Scientist: The target is putative allophanate hydrolase subunit 1 from Escherichia coli: MQRARCYLIGETAVVLELEPPVTLASQKRIWRLAQRLVDMPNVVEAIPGMNNITVIYVILSRWRWMP

The starting binder is a nanobody: QVQLQESGGGLVQPGGSLRLSCAASGFTFSDGIMYWVRQAPEKGLEWVSTISDDGNSIYYKDSVKGRFTVSRDNAKNTLYLQMNSLKPEDAAQYYCAKLVFYYDYDTDDVGIEDYRGQGTQVTVSS

Backbone model:
């Protein structure tokens, strides 16, 4: 399992960063992974960047206690 | 599988302090953002604080900034929340949680896992 660096931007965004270096192959992988991630539960957007994906993940509105 | 266990809750007076602990364990424990959320009957679920796996990125809900401090002891795989100057509105069940993004280069599998503890109660009474 590949380690990814993650950090939260405010309460809704998480950045997933893959190991360097940045190559065409790694960028194609990022685009493909972003498409897969956007389909997952609690994910609103998955935005590909340079060797990373910014994932808008809804922590509070998806918890069972959020009527 | 990651397991999270909170402790350190209790009853304090306004202005008091508590230190919550969250012991993390699991045979695949490696990376992940750890965070605290709290739930009170009248307020619902609120995010409190987040810390990155390396401890270099830390965020707080505005209402707790300056009063709460999140930290992590990597040698003990333990997350802490030091709560000072406690107010009645801080009373809640506090949950430790972990968000893991994973990617397997061999299988091309990607995923997100959100692990949560059972919580520890913080009560603030006049």
């Amino acid at each position: 399992m590949q380690r990814a660096r993650c950090y939260l931007i405010g309460e809704t965004a998480v950045v997933l960063e893959l190991e360097p270096p940045v190559t065409l192959a790694s960028q194609k992988r990022i685009w493909r992974l972003a498409q897969r991630l956007v389909d997952m539960p609690n994910v609103v957007e998955a935005i590909p960047g340079m060797n990373n994906i910014t994932v808008i993940y809804v922590i509070l509105s998806r918890w069972r206690w959020m009527p | 599988q990651v397991q999270l266990q909170e402790s350190g809750g209790g009853l304090v007076q306004p202005g008091g302090s508590l230190r919550l602990s969250c012991a993390a364990s699991g045979f695949t424990f490696s990376d992940g953002i750890m965070y605290w959320v709290r739930q009170a009957p009248e307020k619902g679920l609120e995010w409190v604080s987040t810390i990155s796996d390396d401890g270099n990125s830390i965020y707080y809900k505005d209402s707790v900034k300056g009063r709460f401090t999140v930290s992590r002891d990597n040698a003990k795989n333990t997350l802490y929340l030091q709560m000072n100057s406690l107010k009645p509105e801080d009373a809640a069940q506090y949950y430790c949680a972990k968000l893991v993004f994973y990617y397997d280069y061999d299988t091309d599998d990607v995923g997100i896992e959100d692990y949560r503890g059972q919580g520890t109660q913080v009560t603030v009474s006049s």

Colleague: All structures and effects here are computed, and none has been confirmed by experiment.

Scientist: The first mutant pairs S52→E in the binder's CDR2 with Y105→Q in CDR3. What happens?

Colleague: The predicted effect is negative. Binder S52 only grazes target C6, while Y105 rests against the target's Q2 and R29. The mutant has no reliable pose, so its contacts are unknown. Either the added charge or the lost ring could be responsible. The start remains the parent sequence, the best so far and the basis for comparison.

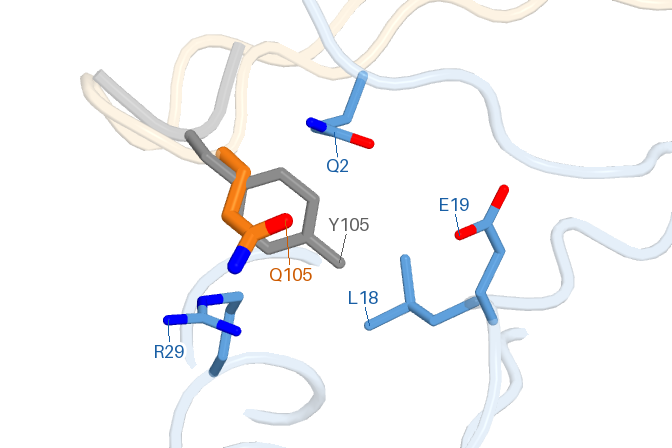
Binder swap Y105→Q, with the old side chain gray, the new one orange, and target Q2, L18, E19 and R29 blue. Here and below, any dashes link polar atoms that lie close in one sampled model; a bond that most other predictions lack is treated as absent in the text.

Scientist: What about Y105→H together with D31→S in CDR1?

Colleague: That pair also has a negative predicted effect. It replaces an acidic side chain lying against target R3 and shrinks the ring beside target Q2 and R29. Both could cost contact, but the mutant cannot be placed with confidence, and the swaps cannot be judged separately.

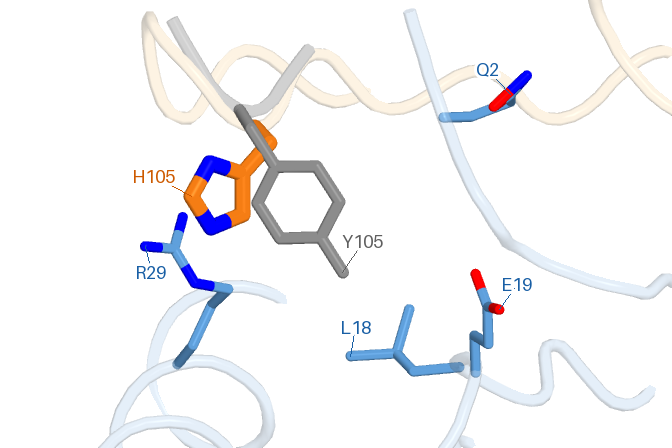
Binder swap Y105→H beside target Q2, L18, E19 and R29.

Scientist: And D53→Q alone, in CDR2?

Colleague: The predicted effect is positive, and Q53 joins the parent sequence. The aspartate has no lasting contact, whereas glutamine hydrogen-bonds to the backbone of target C6, in a strand. Glutamine is longer and can donate a hydrogen bond, which probably suits that backbone. Elsewhere, binder Y103 gains a backbone-to-backbone hydrogen bond with target A4, and binder D106 bonds to the backbone of target M1.

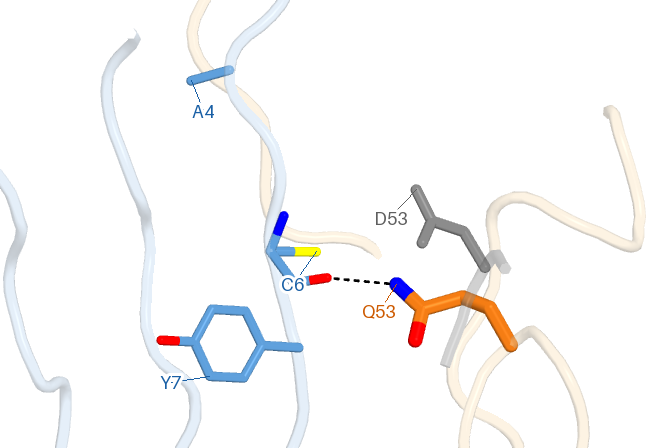
Binder swap D53→Q near target A4, C6 and Y7.

Scientist: How does G111→K in CDR3 fare?

Colleague: It comes out about neutral in the prediction, so the parent sequence keeps glycine. G111 just brushes target M40, and lysine finds no steady partner. Binder Y102 gains contact with target R3, and binder D108 gains a salt bridge to target R29 while trading a backbone hydrogen bond from target R36 to R32. Binder D106 loses its bond to target M1. These changes may simply cancel.

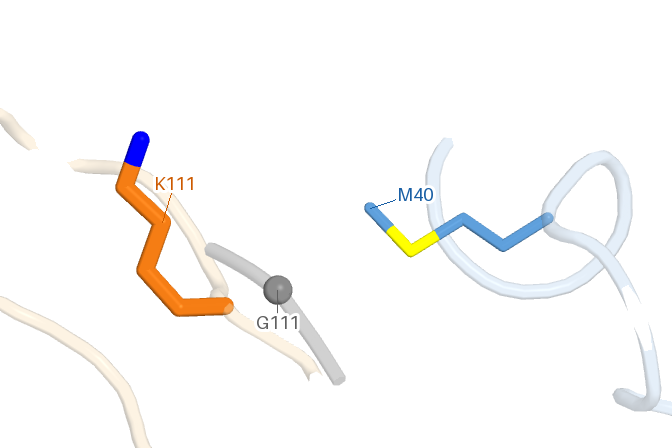
Binder swap G111→K next to target M40.

Scientist: What does Y103→N do, in the same loop?

Colleague: Its predicted effect is strongly negative. Besides pairing with the backbone of target A4, binder Y103 nestles among the target's A4, L16, L18, R29 and L33. Asparagine is small and polar, and presumably cannot fill that largely nonpolar space. No dependable pose emerges for the mutant.

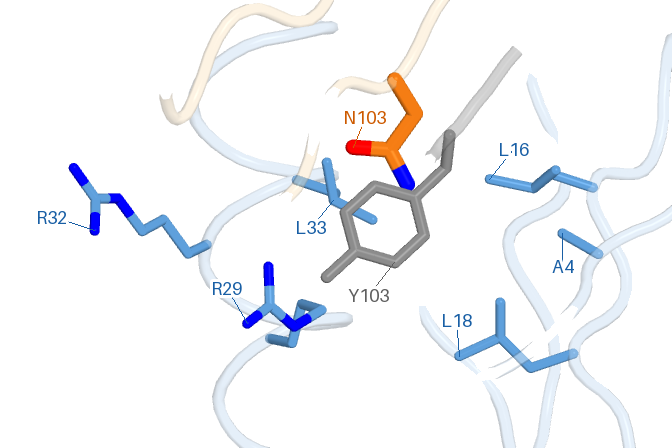
Binder swap Y103→N among target A4, L16, L18, R29 and L33.

Scientist: Suppose the swap is V110→E, also in CDR3.

Colleague: Then the predicted effect is negative. Binder V110 sits against L33, R36 and L37 on the target's helix. Glutamate might seem a match for the arginine, but it would also bring a charge up against leucines. That cost is an inference, since the mutant's placement is uncertain.

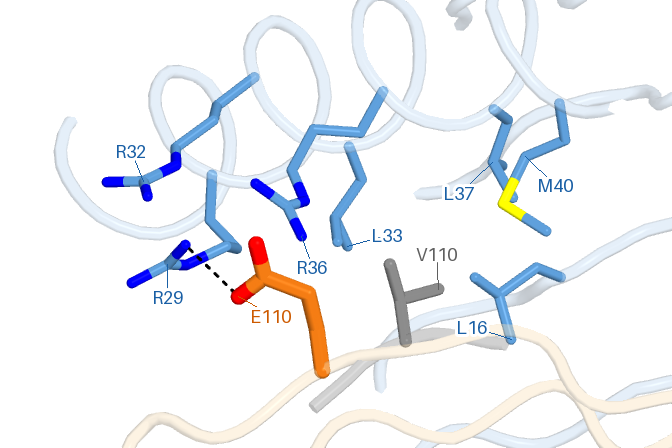
Binder swap V110→E facing target L33, R36 and L37.

Scientist: And V110→Y?

Colleague: Tyrosine has a negative predicted effect too. It keeps valine's contacts with target L33, R36 and L37 and reaches M40 as well. However, binder Y103 loses its packing against target A4 and L16, and binder I33 loses target V14. The larger ring seems to gain local contact at the expense of the fit elsewhere.

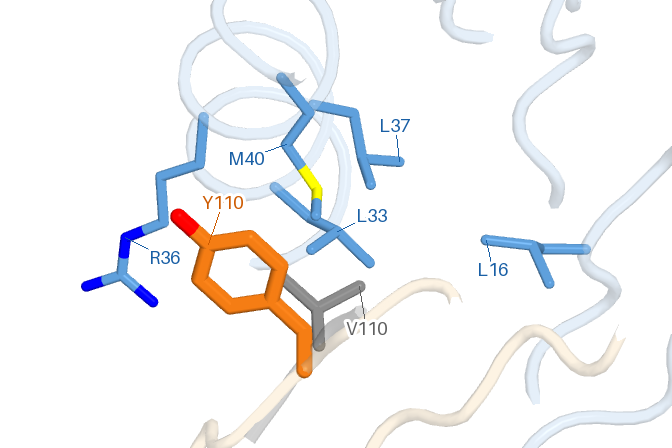
Binder swap V110→Y with target L33, R36, L37 and M40.

Scientist: What about V110→W?

Colleague: Here the predicted effect is strongly negative, with no trustworthy pose. Tryptophan is hydrophobic, but probably too bulky for the place valine occupies on the target helix. Together, the swaps at 110 suggest a preference for something both compact and nonpolar, and valine stays.

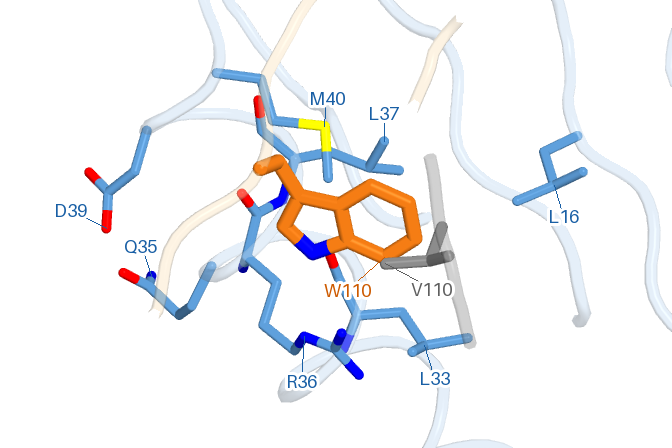
Binder swap V110→W, laid onto the parent's pose, near target L33, R36, L37 and M40.

Scientist: Back at binder position 103, what comes of Y103→R?

Colleague: A strongly negative predicted effect, and the binder's position is left unresolved. Arginine has the length asparagine lacks, but it would put positive charge beside target R29 and among the target leucines that tyrosine touches. Both results fit a site that favors a broad, uncharged ring.

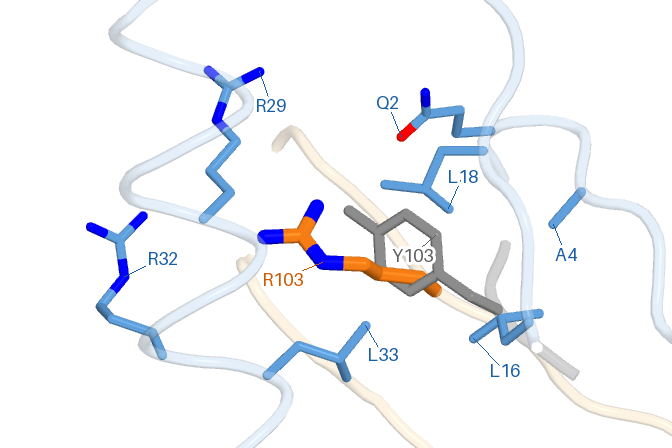
Binder swap Y103→R among target L16, L18, R29, R32 and L33.

Scientist: The next mutant combines I112→T and Y115→F in CDR3. How does it compare?

Colleague: The predicted effect is positive, and both swaps enter the parent sequence. Binder I112 touches target L37, M40 and Y57, of which the smaller threonine keeps only M40. Binder Y115 has no stable contact, but phenylalanine meets target M66, a reasonable nonpolar pairing.

Further off, binder L45 and W47 gain contact with target S61 and I59, respectively, and binder T50 bonds to the backbone of target E11. Meanwhile binder I33 loses target V14, F101 loses target C6, and Y59 loses its bond to the backbone of target G10. The benefit may lie in this wider adjustment, and neither swap can take the credit alone.

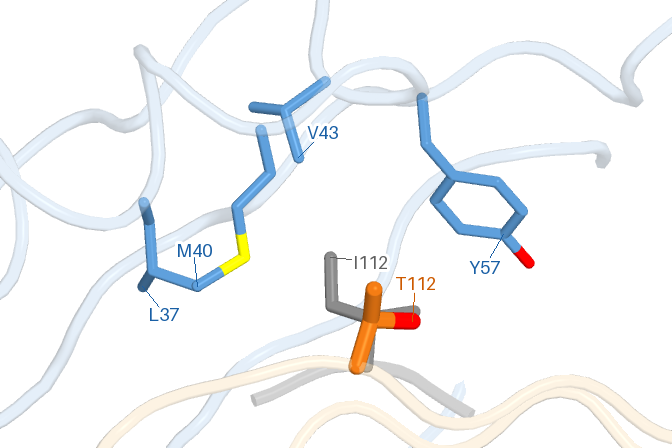
Binder swap I112→T near target L37, M40, V43 and Y57.

Scientist: What does G111→L do on that background?

Colleague: The effect is predicted to be negative. Glycine lightly touches target L37 and M40, while leucine makes no lasting contact and the pose shifts. Binder D31 gains salt bridges to target R3 and R5, and binder Y59 moves its hydrogen bond from the backbone of target I9 to G10. Binder L45 and T50 lose their new contacts. Since lysine is tolerated here in an earlier parent, a strict need for glycine does not follow.

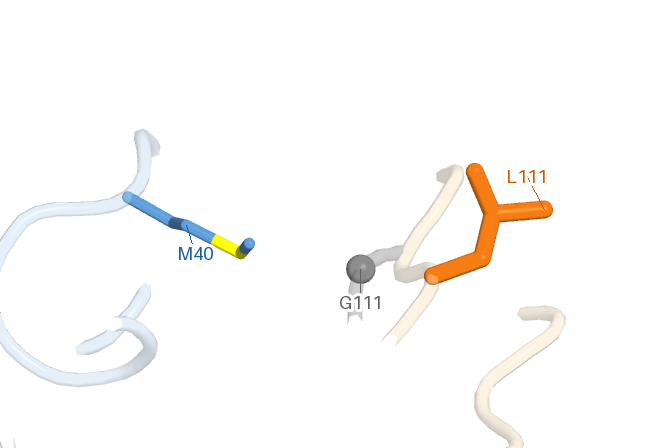
Binder swap G111→L next to target M40.

Scientist: And I33→E, in CDR1?

Colleague: That swap's predicted effect is strongly negative. Binder I33 lies against L8 on a target strand, a plain hydrophobic contact. Glutamate would probably have to shed water there without a compensating charge, though there is no credible pose to confirm it.

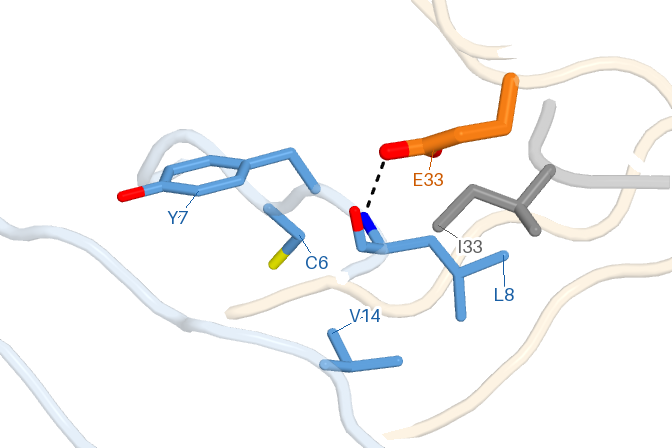
Binder swap I33→E facing target C6, Y7, L8 and V14.

Scientist: How about Y105→F with G111→E?

Colleague: Together they have a strongly negative predicted effect, and the complex is poorly defined. In the current parent sequence, binder Y105 pairs backbones with target Q2, touches target Q2, R3, A4, L18 and E19, and hydrogen-bonds to the E19 backbone. Phenylalanine lacks the hydroxyl for that last bond. But glutamate also adds charge where binder G111 skims target L37 and M40, so either swap could be at fault.

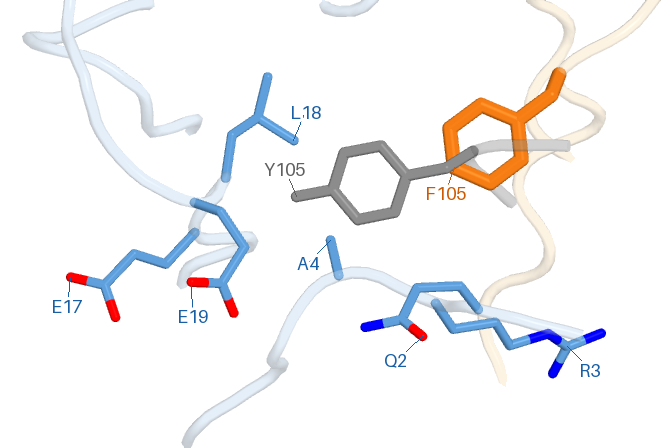
Binder swap Y105→F, laid onto the parent's pose, with target Q2, R3, A4, L18 and E19.

Scientist: What happens with G32→Y in CDR1?

Colleague: The predicted effect is positive, so Y32 is carried forward. Glycine has no consistent contact, and tyrosine only grazes target R3. Binder Y59 gains packing against target I9, and binder F101 against target N42. Against that, binder T50 loses its bond to target E11, binder D108 loses a salt bridge to target R36, and binder D62 approaches the like-charged target E11. The contacts do not clearly explain the gain.

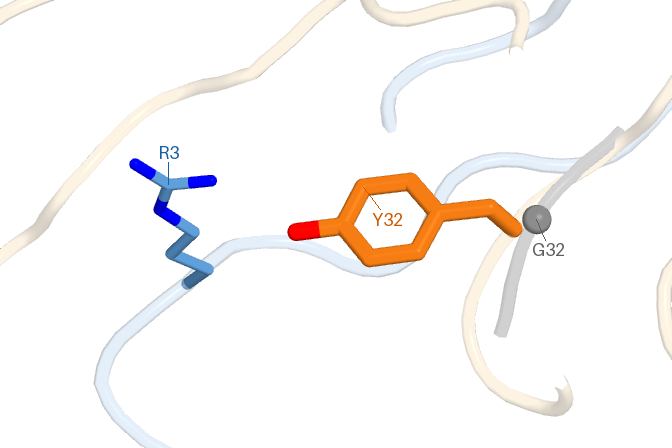
Binder swap G32→Y beside target R3.

Scientist: And Y35→R in CDR1 combined with Y59→G in CDR2?

Colleague: For this mutant the predicted effect is strongly negative. Binder Y35 rests on target I59, and binder Y59 lies along target L8 through E11, bonding to the I9 backbone. Afterward, R35 merely brushes target W63, and G59 target L60. The binder shifts, gaining contacts with target I59 and R62, but its L45, W47 and T50 lose target W63, E11 and L8, respectively. Lost aromatic packing is a likely cause, though each swap's share is unknown.

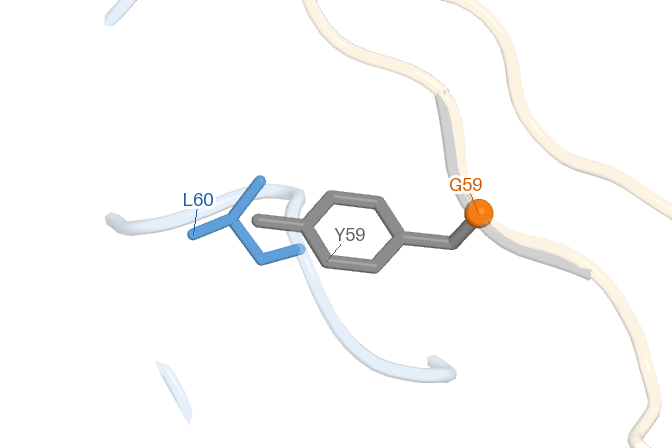
Binder swap Y59→G near target L60, with the old binder laid onto the new pose.

Scientist: What about Y105→W by itself?

Colleague: The predicted effect is strongly negative, and no convincing pose forms. Tryptophan is aromatic but larger, and it lacks the hydroxyl with which tyrosine can reach the backbone of target E19. It may also fit poorly against target Q2, R3, A4 and L18. A preference for tyrosine's shape and hydroxyl would fit every mutant at 105, although only this one isolates the position.

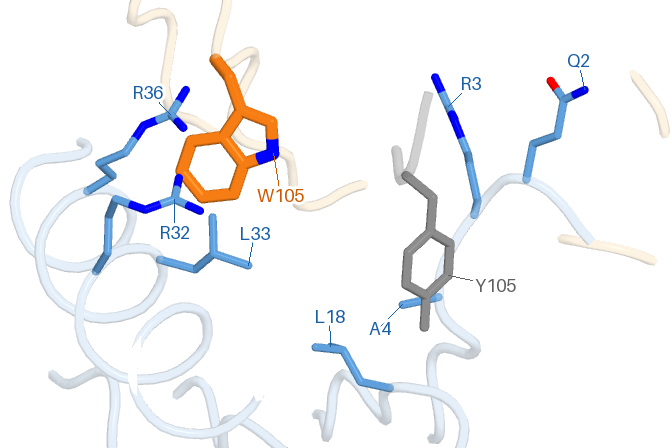
Binder swap Y105→W, laid onto the parent's pose, near target Q2, R3, A4 and L18.

Scientist: Which sequence ranks best overall?

Colleague: The one carrying G32→Y, D53→Q, I112→T and Y115→F. Relative to the start, their combined predicted effect is strongly positive, and the modelled interface is moderately confident. Its sequence is: QVQLQESGGGLVQPGGSLRLSCAASGFTFSDYIMYWVRQAPEKGLEWVSTISQDGNSIYYKDSVKGRFTVSRDNAKNTLYLQMNSLKPEDAAQYYCAKLVFYYDYDTDDVGTEDFRGQGTQVTVSS

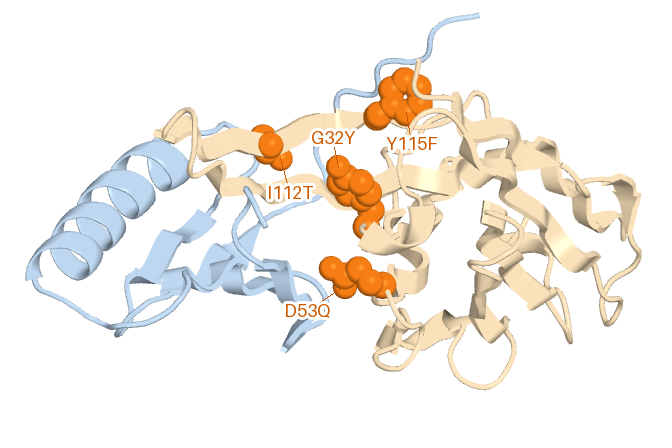
The whole final complex, with the target pale blue, the binder pale orange, and side chains that differ from the start as orange spheres.

Scientist: So what does this target want from a binder?

Colleague: The predictions favor a CDR3 with tyrosine at 103, between target A4 and the helix, tyrosine at 105 along the target's N-terminus, and a compact nonpolar residue such as valine at 110. Along the target's C6 to G10 strand, they favor a hydrophobic residue at binder position 33 and glutamine at 53 to reach the backbone. Binder Y35 with Y59, and T112 with F115, are supported only as pairs, while Y32 helps for unclear reasons. Binder F101 on the target's nonpolar surface and D108 against target R32 also contribute contacts, but no swap tests them.

The predictions argue against charge at binder positions 33, 103 and 110, a small polar residue at 103, extra bulk at 105 or 110, and leucine at 111. They favor side chains that fit their own patch while leaving the rest of the interface well seated.